Engineer: The target is an Lrp/AsnC ligand binding domain-containing protein from Actinomycetota: MVQAYILIQTEVGKAAAVAAEIAGSPGVLSAEDVTGPYDVIVRAEAENVDQLGKMVTSRIQETEGITRTLTCPVVHL

The starting binder is a nanobody, numbered sequentially along its chain: QVQLQESGGGLVQAGGSLRLSCAASGTIDSIFITGWYRQAPGKQREWVAGILIKHFTDYADFVKGRFTISRDNAKNTVFLQMNSLKPEDTAVYYCNRLDLETGKYDEPWGKGTQVTVSS

Predicted starting complex, target first:
Amino acid sequence: MVQAYILIQTEVGKAAAVAAEIAGSPGVLSAEDVTGPYDVIVRAEAENVDQLGKMVTSRIQETEGITRTLTCPVVHL
Amino acid sequence: QVQLQESGGGLVQAGGSLRLSCAASGTIDSIFITGWYRQAPGKQREWVAGILIKHFTDYADFVKGRFTISRDNAKNTVFLQMNSLKPEDTAVYYCNRLDLETGKYDEPWGKGTQVTVSS
């Protein structure tokens, strides 16, 4: 089981809609619109890094209004 | 055109070892999850191992303890060290990567490198 934070930039005015659409997705623990250089922060989990990658790719392909993403997998040192 | 190239496959006896290479062309300015995949005849392509830039590694259960993924940043290359090979590991091995800033895999997939393990 792996977790990640996914940082999302959206088109102007789309942060809340993007957050709401993503919040309903399998493996998404939370999705919140925020202020700063990114507009939405998503917490997500998957069985492994390959499944995490597929989930990220699918969400970006299916969600309108996303302009950039950055996926930050959680590491346990 | 093709950004990743697999090499290092070959024929080995069961119990043997091979080291596969996944070489990327150009400068890497993005953060990637790089993965190894394999496809045996008549089977679907399956994930084997993955590595992230901060030495985060992950493995499919069927290779844990036998395979090790690693990265040499100076050579812009990801390796798969395969030990204790079994005939069931016979497949074409591919590498690919997910760009964490775009959310996209490289397309198209490379030609792969054949690994054949004899009994």

How does it sit?

Analyst: Every structure and outcome here is a computed prediction, with nothing measured experimentally. The binder's I33, W47, F56 and D58 surround target V49, and D58 hydrogen-bonds to its backbone. Framework Y37 hydrogen-bonds to target D50, while L52 in CDR2 meets target P73. In CDR3, L98 rests on target G53, and the backbones of L100 and G103 bond to target T71 and T57, respectively.

Engineer: If I28D+I33L were the only difference, would binding stay the same?

Analyst: No, predicted binding increases greatly, and this mutant becomes the working design. In CDR1, position 28 has no steady contact before or after, while L33 keeps target V49. The binder's L52, I53 and L100 gain contacts with target V49, P73 and V56, respectively, though F56 loses target V75. Leucine's different branching may help the hydrophobic surfaces settle together, but neither edit is isolated.

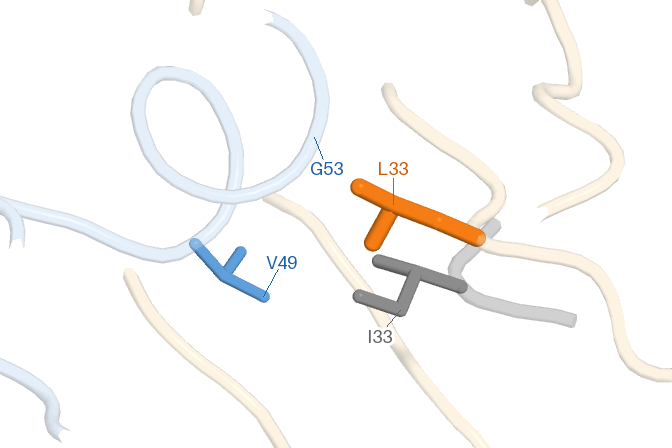
I33L beside target V49 and G53, with the old side chain gray, the new one orange and target residues blue. Dashes in these pictures mark polar contacts in a single prediction; some don't hold up in repeat predictions, and the text doesn't count them.

Engineer: Gain, loss or no change from E101S+T102K?

Analyst: A predicted gain, so both carry forward. Position 101 in CDR3 gives up its salt bridge to target R68 and forms a backbone-to-backbone hydrogen bond with target T69. K102 only grazes target I60, as threonine does. Binder L100 gains target G53, while G103 loses its bond to target T57. Pairing with the strand may matter more than the salt bridge.

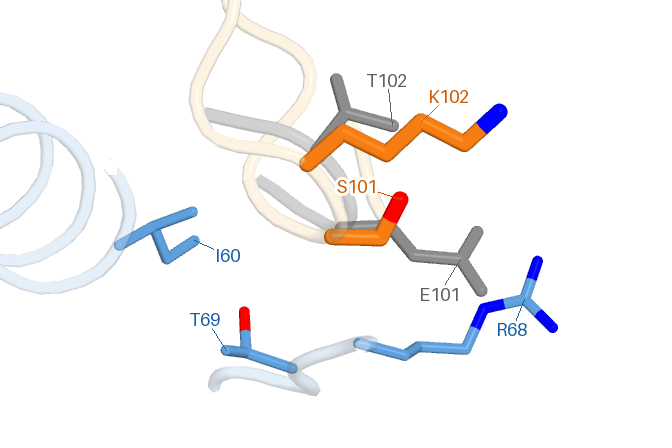
E101S+T102K with target I60, R68 and T69.

Engineer: Would you expect S101A+Y105H to destabilise the complex?

Analyst: No, it is predicted to be stabilised, and this is the new working design. A101 keeps the bond to target T69 and adds contact with target R68, plausibly because a methyl group suits arginine's aliphatic stem. Position 105 stays peripheral, brushing target Q61 instead of K54. Binder Y37 and L98 also nestle against target D50 and K54, respectively.

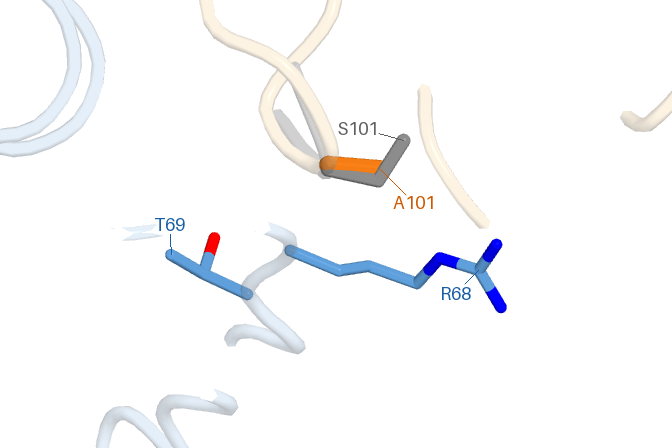
S101A with target R68 and T69.

Engineer: How does F56V+D58F affect the thermodynamic favourability of binding?

Analyst: It drops sharply in the prediction, so the working design stands. In CDR2, F56 covers target V2, V49 and P73, and D58 bonds to the V49 backbone. Valine has less reach, and phenylalanine's side chain cannot make that bond. Either could matter, but the mutant has no reliable placement to inspect.

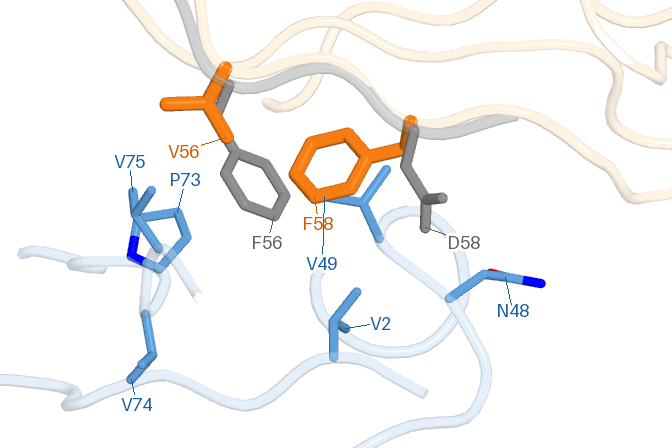
F56V+D58F laid onto the earlier pose, near target V2, N48, V49 and P73.

Engineer: Can G50P+L100Y be regarded as beneficial for engaging the target?

Analyst: No, it is predicted to be highly detrimental and is dropped. Binder G50 lies just against target V49, and L100 fits among target G53, V56 and T71. Proline may distort the CDR2 strand, or tyrosine may crowd leucine's space. The mutant's position is too uncertain to tell.

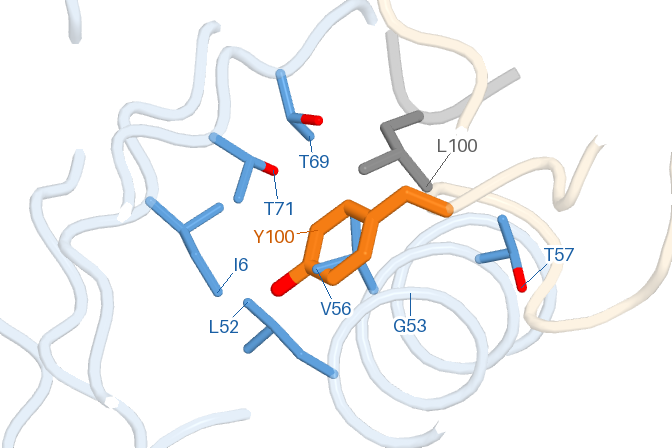
L100Y laid onto the earlier pose, near target G53, V56, T69 and T71.

Engineer: With K102T+G103A as the only difference, does binding stay the same?

Analyst: No, predicted binding increases, and both edits join the working design. Restoring threonine at 102 removes a positive charge near target R68, leaving light contacts there and with target I60 and T67. Position 103 trades a backbone bond to target Q61 for close contact with target T57, I60 and Q61. Less repulsion and a well-placed methyl could both contribute.

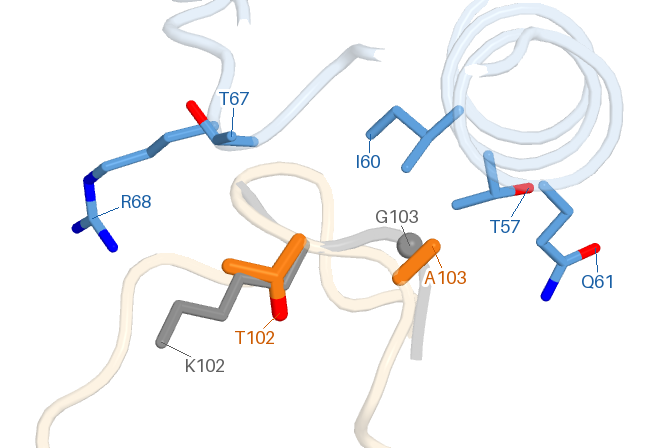
K102T+G103A with target T57, I60, Q61, T67 and R68.

Engineer: Is F56I+L98E a gain, a loss or no change?

Analyst: A large predicted loss, so neither is kept. I56 retains target P73 but loses V2 and V49. E98 only skims target G53 and K54, where leucine sits snugly, and the nearby lysine yields no salt bridge. Binder L52 also leaves target V49. Both edits appear to thin the hydrophobic cover.

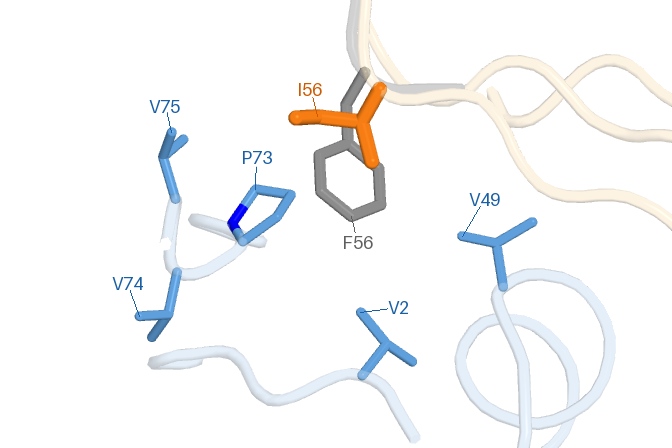
F56I with target V2, V49 and P73.

Engineer: Would L98I+L100N destabilise the complex?

Analyst: Yes, heavily, by prediction, and the working design stays. I98 shifts from target K54 to T57 while keeping G53. N100 keeps the bond to target T69 and adds one to the T71 backbone, but loses G53 and V56. Binder F32 gains target V56 and T71, while Y37 loses target D50 and F56 loses target P73. The new contacts apparently cannot repay these losses.

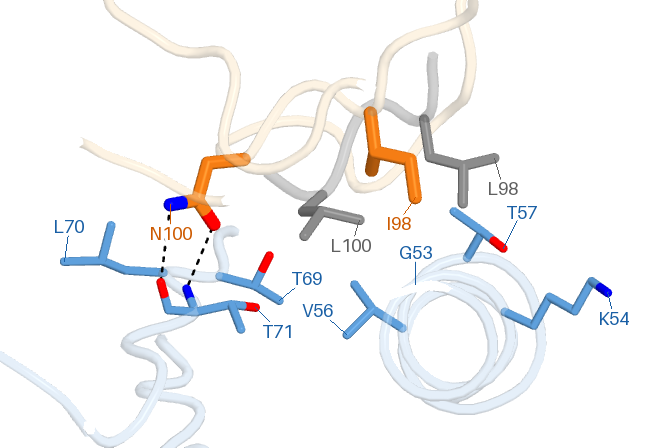
L98I+L100N with target G53, K54, V56, T57, T69 and T71.

Engineer: What does L98Y+A101R do to the favourability of binding?

Analyst: The computed favourability falls steeply, and the mutant is set aside. Y98 loses target G53 and only grazes K54 and T57. R101 preserves the backbone bond to target T69 but brings positive charge close to target R68. A poor fit on the helix and repulsion at the strand are both plausible.

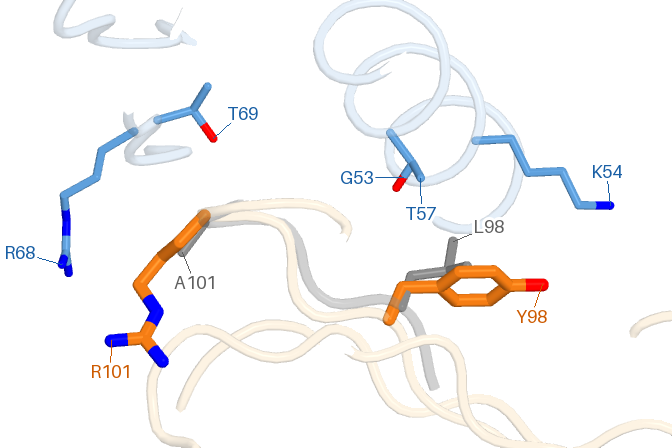
L98Y+A101R with target G53, K54, T57, R68 and T69.

Engineer: Is L33E+I53P beneficial for engagement?

Analyst: No, it is predicted to do great harm and is not adopted. Binder L33 leans on target V49, while I53 lightly meets target T71 and P73. The mutant finds no dependable pose. Glutamate would put a charge against valine, close to target D50, and proline could reshape CDR2.

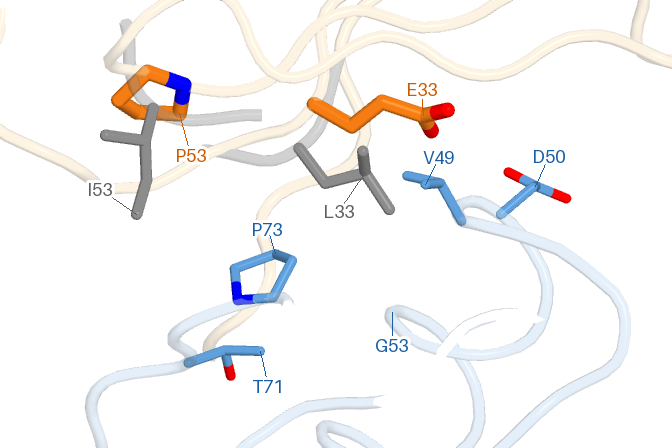
L33E+I53P with target V49, D50, T71 and P73.

Engineer: If only D58I+A103I changed, would binding be the same?

Analyst: No, predicted binding decreases greatly, so the working design holds. I58 cannot supply aspartate's bond to the target V49 backbone, and I103 may be too bulky where alanine meets target T57, I60 and Q61. Both ideas are inferences, since the mutant cannot be placed with confidence.

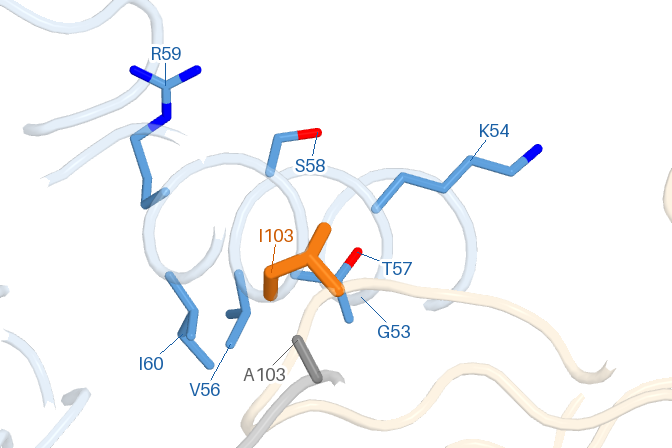
A103I laid onto the earlier pose, near target V56, T57 and I60.

Engineer: Gain, loss or no change with L33G+L98D?

Analyst: A large predicted loss, and it goes no further. Glycine removes the side chain touching target V49, and aspartate puts a short, charged group where leucine covers target G53 and K54. No trustworthy pose emerges, perhaps because two hydrophobic supports disappear together.

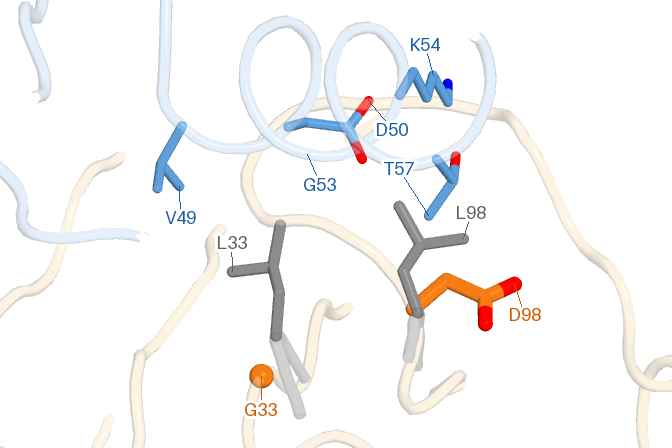
L33G+L98D laid onto the earlier pose, near target V49, G53 and K54.

Engineer: Do you expect I31V+I53K to destabilise the complex?

Analyst: No, predicted stability is about the same, and the working design is unchanged. Position 31 in CDR1 goes from no steady contact to brushing target R68. K53 replaces faint contacts with a hydrogen bond to the target T71 backbone, while binder L52 loses target V49. These changes may cancel, or simply matter little.

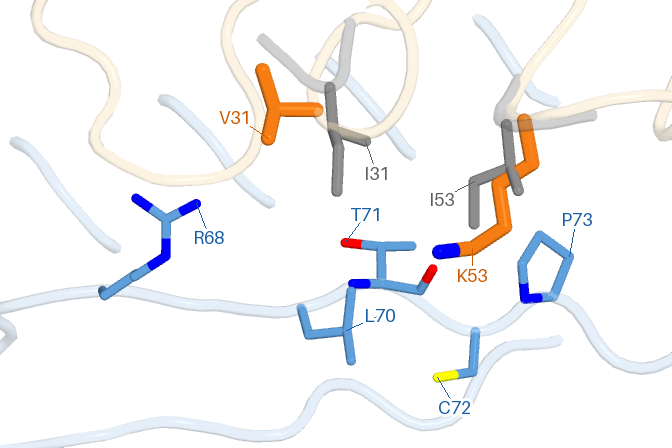
I31V+I53K with target R68, T71 and P73.

Engineer: How is the favourability of binding affected by G50D+D58N?

Analyst: It goes far down in the prediction, so these edits are left behind. The binder adopts a different pose: its D50 bonds to target H76, and N58 bonds to target Y5 and R43. Both positions originally face target V49, so crowding there may displace the binder. New hydrogen bonds alone need not mean a better design.

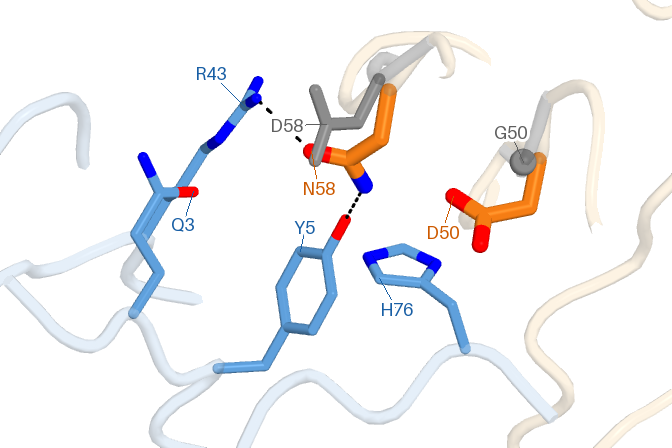
G50D+D58N with target Y5, R43 and H76, the old binder laid onto the new pose.

Engineer: Can L98I+A103I be considered beneficial?

Analyst: No, it is predicted to be strongly detrimental and is not retained. I98 loses target G53 and K54 and scarcely reaches T57. I103 keeps target T57 and I60 but loses Q61. Hydrophobicity is preserved, so shape is the likelier problem: isoleucine branches close to the backbone and may fit poorly against this helix.

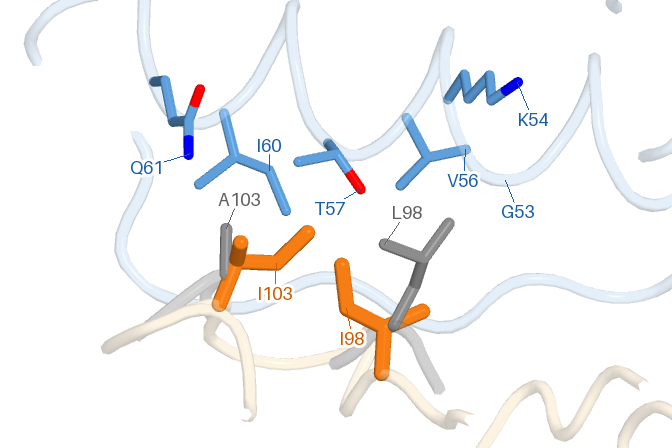
L98I+A103I with target G53, K54, T57, I60 and Q61.

Engineer: Would binding stay the same with only D58E+L98R?

Analyst: No, predicted binding decreases, and the working design remains. E58 preserves aspartate's contacts, including the bond to the target V49 backbone. R98 still lies along target G53 and K54, but puts its positive charge near that lysine. Binder L52 loses target V49. Repulsion is a plausible cause, though the longer glutamate could contribute.

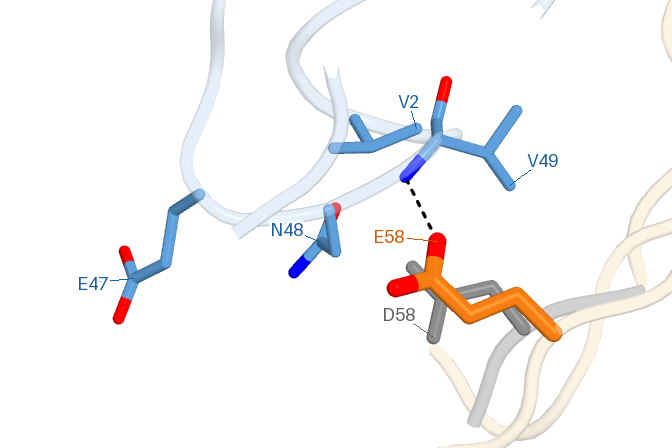
D58E with target N48 and V49.

Engineer: Which design comes out best overall?

Analyst: The working design reached with K102T+G103A. It differs from the start by I28D+I33L+E101A+G103A+Y105H, with far better predicted binding and a confidently modelled interface: QVQLQESGGGLVQAGGSLRLSCAASGTDDSIFLTGWYRQAPGKQREWVAGILIKHFTDYADFVKGRFTISRDNAKNTVFLQMNSLKPEDTAVYYCNRLDLATAKHDEPWGKGTQVTVSS

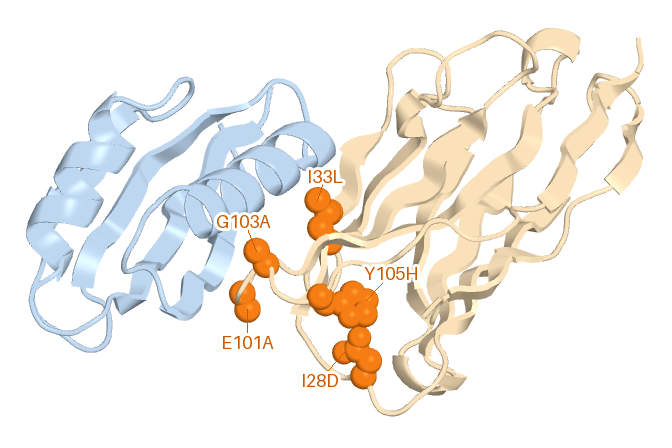
The whole final complex, with the target pale blue, the binder pale orange and side chains that differ from the start as orange spheres.

Engineer: What does this target want from a binder?

Analyst: The predictions favor hydrophobic cover around target V49 and P73, from binder L33, W47, L52 and the broad ring of F56. Polar anchors sit alongside: binder Y37 bonds to target D50, and D58 to the target V49 backbone.

In CDR3, they favor leucines at 98 and 100 against the target helix around G53, with the backbone at 100 and 101 bonding to target T69. Small, uncharged residues suit 101 to 103, with alanine at 101 beside target R68 and at 103 against target T57, I60 and Q61.

They disfavor positive charge near target K54 or R68, charged or missing side chains at binder 33, replacing G50, shrinking F56, removing the acid at 58 and enlarging A103. Every mutant replacing L98 fares worse, even with isoleucine. Since all edits come in pairs, these preferences remain inferences about individual positions.